# Side chains at the interface of a minibinder

The target was a bacterial reverse transcriptase-like protein.

Target sequence: MTQLLIHTDGASRGNPGQAAYSFLVRKAGSIIKEDAGKLGIMTNNQAEYTALVHALEFALNTHPDADVIIHSDSELMVKQVQGEYKVKSEELKPLCFEARELISKMKGSVRLVHVRREQNKDADQLCNDALDDLR

Starting binder: SFLYRLYALLRESADMYARFEEWAKEQVAEDVEEEEKEKKKKKKKKGGGGAEELTEEEIEAKIQRKFNTALYYYNPIRIPKFLREFRALASQ

Modelled complex:
């Protein structure tokens, strides 16, 4: 069984403001995917969810049988997707729904893990690089 | 085969719409149930009066609004992705 370690991040300069997403995928210690991009004007939470959706789409399309661990510094998103927090925001409901749909399509397990920002530096740097047009 | 891959891409979009429509039906059903609970609380306090039930047309309108709202918030994420995928396909 293949295991993927994924870090996601979403950021905005203002809330709402110019936003970006990023994710980074490791397999057996090697980086096999880095992705980041600007999103236009969004809230920070919309950007975080966008990163999660894109990461899940990558995992499903390339390694549908893998066990996946997704690290995010967004406690809100992690707990909303896990069902511990109710999603009341109309802007986040469709994003949470799509994330859960993608998770349900994986044959392997998917775990979301809340990490502190210091443990998510590589994804954060990819987001900032995208916002600064360095990517 | 370009046409086969384009057909698959369009099928994925149609399937997404169907999933969001089903989701919208579930969301409206939950909303209506919560509203009926609130009406029963008010009916007990006022000591009577029949509660009006929503018509099938009113329920369908709620479903359509919920679906449209969901797409309003999701389309800015999915449409640029769809266009990138289409462009990549067309460049093969």
């Amino acid at each position: 069984m293949t295991q993927l370690l994924i870090h996601t991040d979403g950021a905005s300069r203002g809330n709402p403001g110019q936003a970006a997403y990023s994710f980074l995928v490791r397999k057996a210690g090697s980086i096999i995917k880095e992705d980041a991009g600007k999103l236009g004007i969004m809230t920070n939470n919309q950007a975080e969810y966008t990163a999660l959706v894109h990461a899940l789409e990558f995992a499903l399309n390339t390694h549908p049988d893998a066990d996946v661990i997704i690290h995010s510094d967004s406690e809100l998103m992690v707990k909303q997707v896990q069902g511990e927090y109710k999603v009341k925001s109309e802007e986040l409901k469709p994003l949470c729904f799509e994330a859960r749909e993608l998770i349900s399509k994986m044959k392997g397990s998917v775990r979301l893990v809340h990490v502190r920002r210091e443990q998510n530096k590589d994804a954060d740097q990819l987001c900032n690089d995208a916002l600064d047009d360095l990517r | 085969s370009f046409l086969y891959r384009l057909y698959a891409l369009l099928r994925e979009s149609a399937d997404m719409y169907a999933r969001f429509e089903e989701w919208a039906k579930e969301q409206v059903a939950e909303d209506v149930e919560e509203e009926e609970k609130e009406k029963k609380k008010k009916k007990k306090k006022k000591g009577g009066g029949g509660a009006e039930e929503l018509t099938e047309e009113e329920i369908e309108a709620k479903i359509q609004r919920k679906f449209n709202t969901a797409l309003y918030y999701y389309n800015p994420i999915r449409i640029p992705k769809f266009l990138r995928e289409f462009r990549a396909l067309a460049s093969q």

All structures and binding outcomes here were computed predictions, not measurements.

## The surface around target residues E90, L95 and F97

Round 1 combined W23Y and Y73K. Binder W23 had rested against target K93 and F97, and binder Y73 against target E90 and E91. Relative to the starting design, predicted binding deteriorated sharply. No reliable binding arrangement emerged, and the effects of the mutations could not be separated.

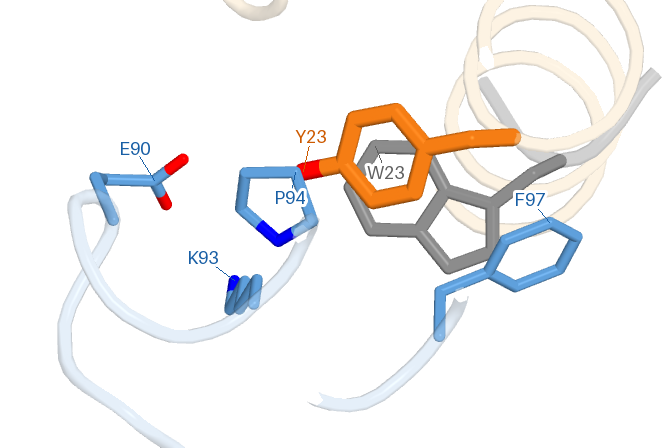
W23Y near target K93 and F97, with the old side chain in gray, the new one in orange and target residues in blue. In every panel, a dashed line is a polar contact in that particular model; the text counts only contacts that most of the models share.

Round 2 paired E34T with Y73Q, replacing the binder's salt bridge to target K86 and its ring against target E90 and E91. In the model, the pair seemed to hurt binding badly. The binder could not be placed with confidence, perhaps through loss of charge pairing, packing or both.

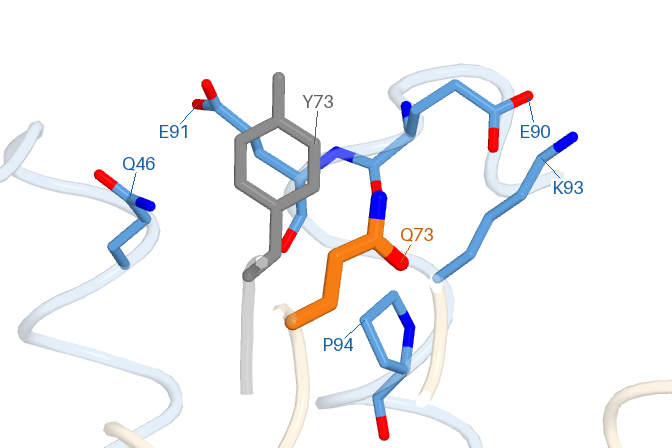
Y73Q laid onto the earlier pose, near target E90 and E91.

Round 3 introduced I77Q and K81H into binder helix 2. I77 had touched target T50 and L95, while K81 had formed a salt bridge with target E57. The predicted effect on binding was strongly negative, and the pose became uncertain. Glutamine may have been too polar beside a leucine, and mostly neutral histidine is a weak partner for glutamate.

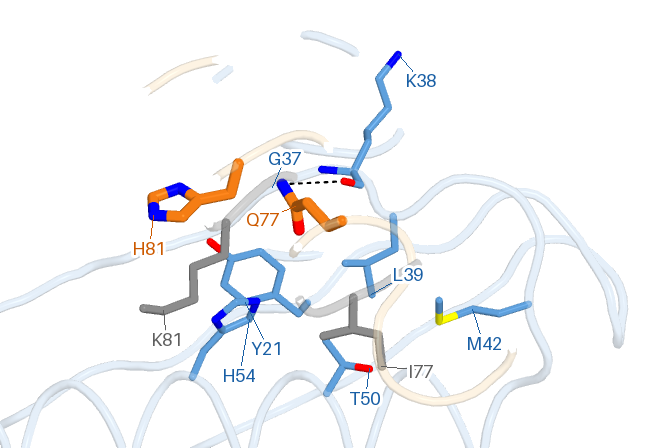
I77Q and K81H, with target residues including M42, T50 and H54.

Round 4 tested R19Y alone, in binder helix 1. The arginine had lain against target F97 and paired with target E98 and E101. Placed in the running best, R19Y shifted predicted binding very unfavorably. The binder moved: Y19 touched target K93 and F97 and hydrogen-bonded to K93, while binder W23 left F97 for target V87 and K88. Tyrosine cannot form salt bridges, which had probably helped hold the helix in position.

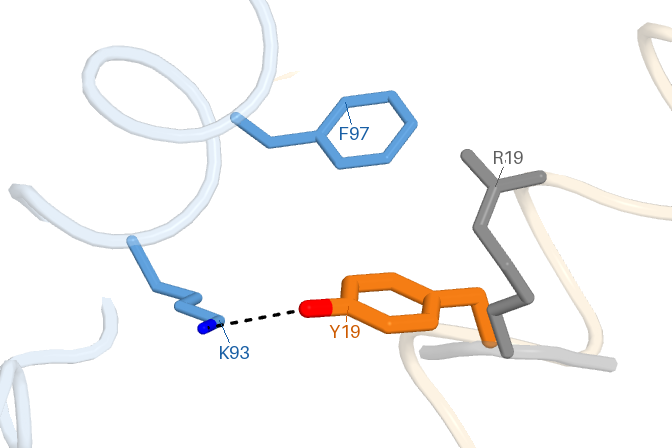
R19Y beside target K93 and F97, with the old binder laid onto the new pose.

Round 5 combined R19Y with W23V, changing binder residues that had both leaned on target F97. The variant showed greatly reduced predicted binding and no dependable pose. Since R19Y was already damaging alone, this said little about valine.

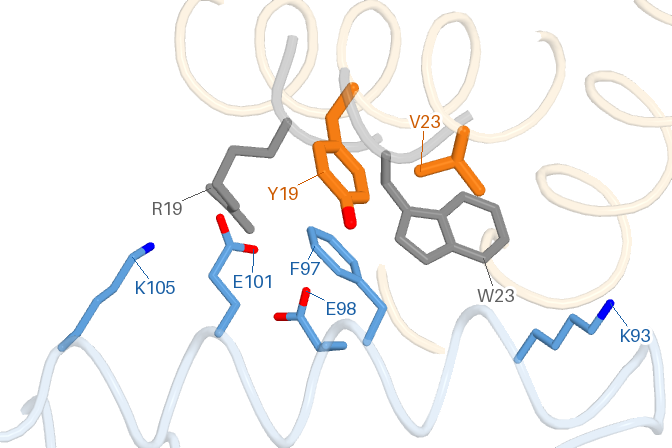
R19Y and W23V near target K93, F97, E98 and E101.

Round 6 made F20I and Q27R. Binder F20 had covered target P94 and F97, whereas binder Q27 had only grazed target K93. Against the running best, predicted binding fell steeply, leaving the new contacts uncertain. Possible causes were the loss of ring-to-ring packing and a new positive charge near the target lysine.

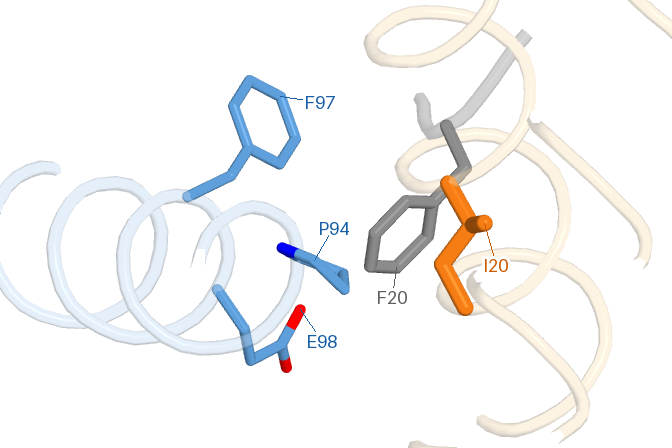
F20I near target P94, F97 and E98.

Round 7 joined R19P to I77V. Binder R19 had engaged target F97, E98 and E101, and binder I77 had met target T50 and L95. The mutations appeared to hurt modeled binding severely, and no convincing complex formed. Proline removes the charge and tends to disrupt helices, while valine shortens the side chain, so either could have contributed.

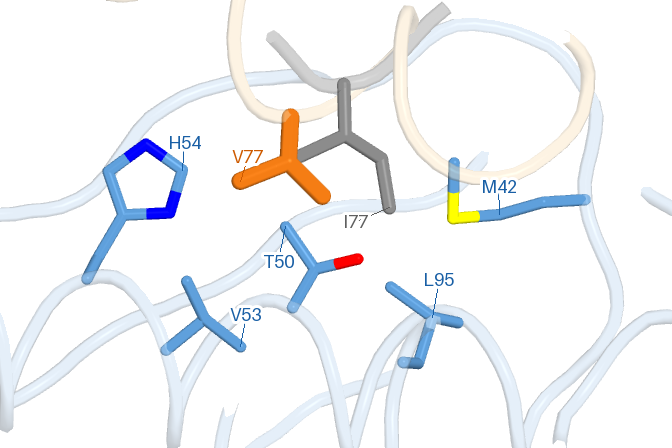
I77V near target T50, V53, H54 and L95.

Round 8 applied F20L, at the binder's contact with target P94 and F97, and I77K, at its contact with target T50 and L95. The computed effect on binding was heavily negative. The pose was unresolved, possibly because a flat ring was lost or a charge entered a largely nonpolar contact.

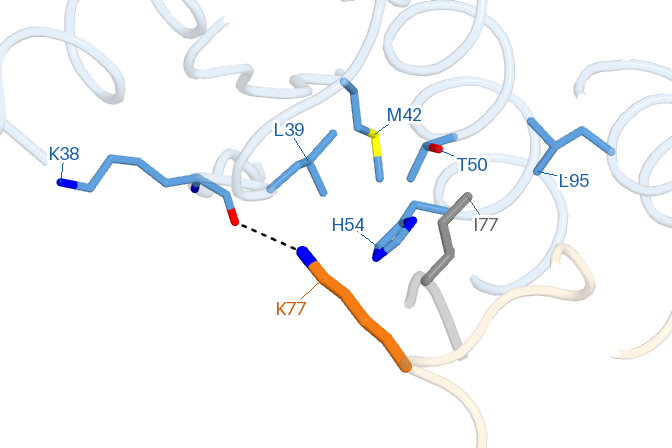
I77K, with target residues including T50, H54 and L95.

Round 9 isolated Y73K, replacing the binder ring that had lain against target E90 and E91. In the running best, it moved predicted binding far in the unfavorable direction, with no trustworthy pose. Lysine might have been expected to suit these glutamates, and the contacts did not explain the result. Y73K alone could, however, have accounted for the loss in round 1.

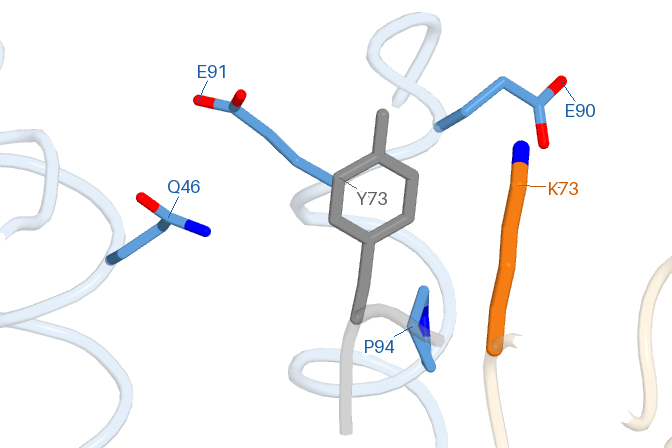
Y73K laid onto the earlier pose, near target E90, E91 and P94.

Round 10 tried W23M and K66L. Binder W23 had contacted target K93 and F97, and binder K66 had paired with target E90 while lying near the like-charged K93. The variant showed much weaker predicted binding and no settled placement. Any relief of repulsion was apparently outweighed by losing the broad ring, the salt bridge or both. The starting design remained the running best.

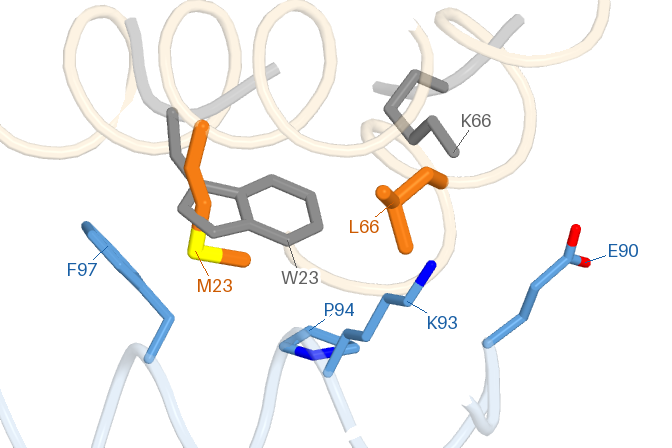
W23M and K66L near target E90, K93, P94 and F97.

## The stretch between target E57 and E98

Round 11 made M16R in binder helix 1, where methionine had had no consistent target contact. Relative to the running best, predicted binding improved, and M16R was carried forward. R16 formed salt bridges with target E57 and E98, although binder R19 lost its bridge to E98 and binder Y74 lost contact with target L95. A long, positive side chain probably let an idle position reach this acidic surface.

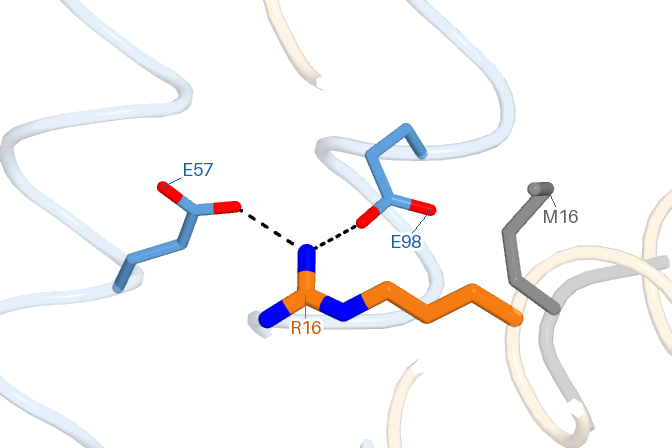
M16R with target E57 and E98.

Round 12 added Y73L and K81M. Binder Y73 had sat against target E90 and E91, and binder K81 against target E57. The pair seemed to help predicted binding, and both mutations were kept. L73 still touched target E90, while M81 settled against target V53, E98 and L102. Binder R84 gained a salt bridge to target E57, though binder E85 also came near that negative charge. Methionine plausibly suited the nonpolar valine and leucine, but neither mutation was tested alone.

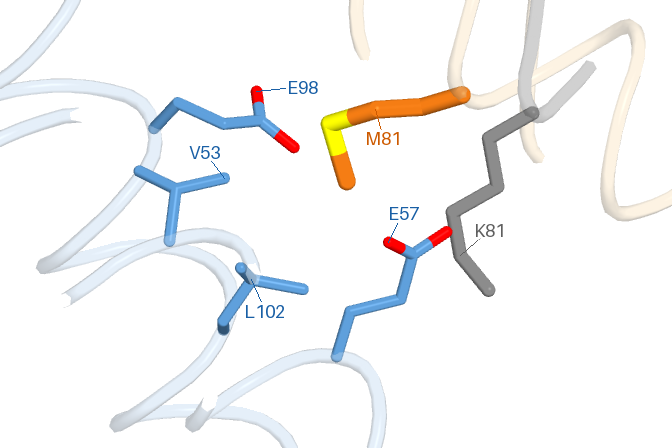
K81M among target V53, E57, E98 and L102, with the old binder laid onto the new pose.

## The binder helices and target residues K93 to E98

Round 13 combined Y74K with I77V. Binder Y74 had lain across target P94, F97 and E98, hydrogen-bonding to E98, and binder I77 by then touched target P94, L95 and E98. The effect on predicted binding was strongly negative, with no reliable pose. Lysine's attraction to glutamate, if any, apparently could not offset the reduced packing.

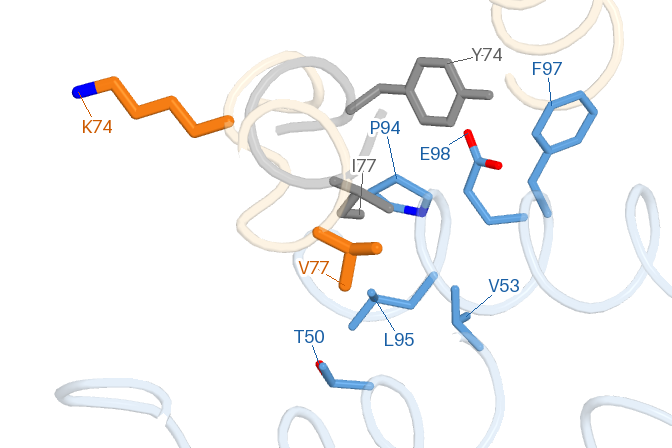
Y74K and I77V near target P94, L95, F97 and E98.

Round 14 tested I59M, at a binder helix 2 position with no lasting target contact. Placed in the running best, it left predicted binding about where it was and was not kept. Methionine made no regular contact either, which probably explained the indifference.

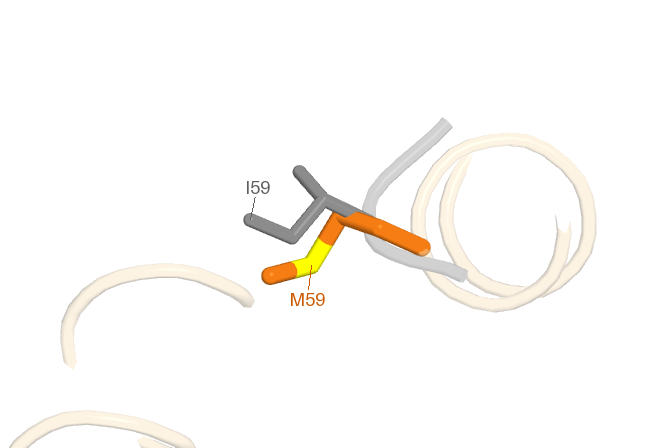
I59M, with no target residue close enough to be drawn.

Round 15 paired W23Y with R78S. Binder W23 had pressed on target K93 and F97, and binder R78 had formed a salt bridge with target E98. The variant showed sharply reduced binding in the model, and its position was uncertain. The smaller ring, the missing charge or both could have been responsible.

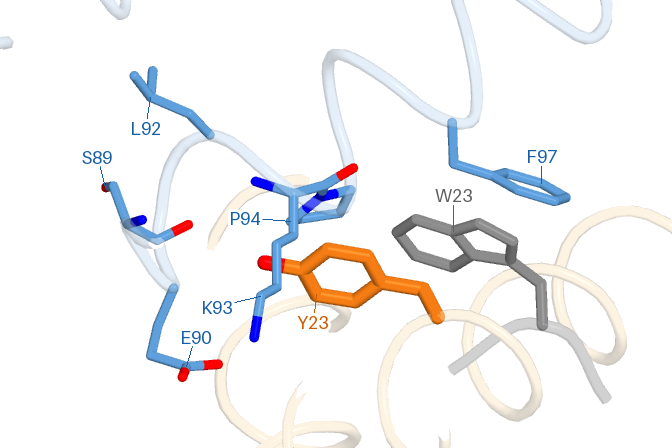
W23Y laid onto the earlier pose, near target K93, P94 and F97.

Round 16 introduced Y74W and I77G, at binder positions that together had covered target P94, L95, F97 and E98. Compared with the running best, predicted binding deteriorated greatly, and no clear pose remained. Tryptophan is bulkier than tyrosine and lacks its hydroxyl, while glycine removes packing and destabilizes helices, so both were plausible causes.

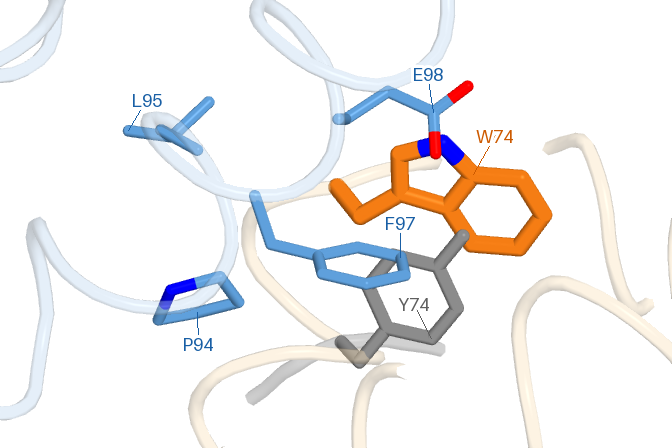
Y74W laid onto the earlier pose, near target P94, L95, F97 and E98.

Round 17 made F20W and L73S. Binder F20 had touched target P94 and F97, and binder L73 had touched target E90. The pair seemed to matter little for predicted binding and was not retained. W20 preserved the ring contacts and also reached target K93, while S73 only brushed target E90 and P94. Either both mutations were tolerated, or a gain at one site offset a loss at the other.

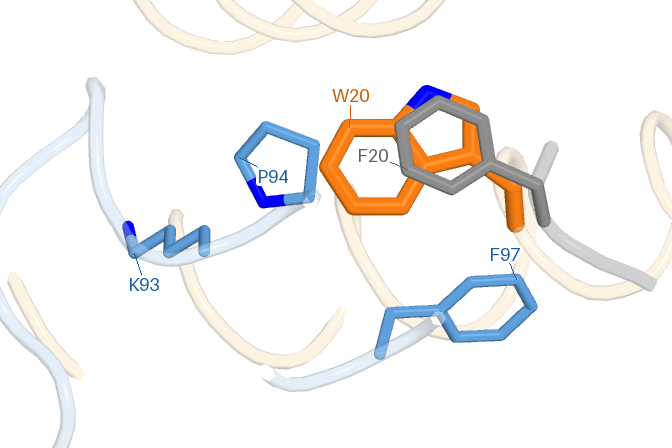
F20W with target K93, P94 and F97.

Round 18 combined D31N and K66R. Binder D31 had formed salt bridges with target K86 and K93 but lay near the like-charged target E90, which binder K66 only skimmed. The predicted effect on binding was positive, and both mutations were kept. N31 hydrogen-bonded to target K93, R66 still hardly met E90, and binder R16 and R19 gained packing against target F97. Neutral asparagine may have eased repulsion while preserving a polar contact, though its share could not be separated from that of K66R.

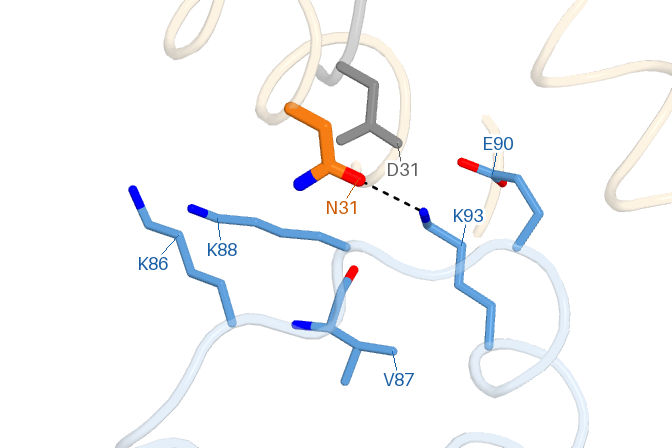
D31N near target K86, E90 and K93.

## The whole interface

The best design overall carried M16R, D31N, K66R, Y73L and K81M. It was predicted to bind far better than the starting design, with a confidently modeled interface.

Final binder: SFLYRLYALLRESADRYARFEEWAKEQVAENVEEEEKEKKKKKKKKGGGGAEELTEEEIEAKIQRRFNTALYLYNPIRIPMFLREFRALASQ

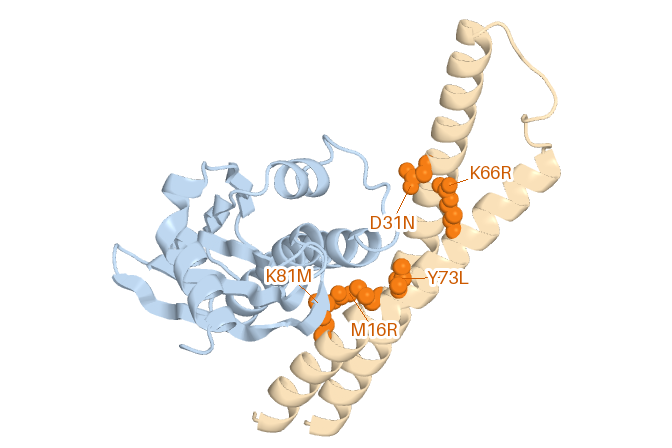
The final complex, with the target in pale blue, the binder in pale orange and side chains that differ from the start as orange spheres.

The predictions favored an aromatic and nonpolar center over target K93, P94, L95 and F97, supplied by binder F20, W23, Y74 and I77. Position 20 accepted another large ring. Every variant that shrank it, or altered position 23, 74 or 77, fared much worse, although each carried a second mutation.

Around that center, the predictions favored arginines at binder positions 16, 19, 78 and 84, facing target E57, E98 and E101, with single mutations supporting 16 and 19. Paired mutations supported a nonpolar methionine at binder position 81, toward target V53 and L102, and a neutral hydrogen-bonding residue at position 31, toward target K93. Binder position 73 could do without a ring in later designs, and position 59 mattered little. The changes to avoid, by these predictions, were lysine at binder position 73, loss of the arginine at 19, and smaller or charged side chains in the packed center.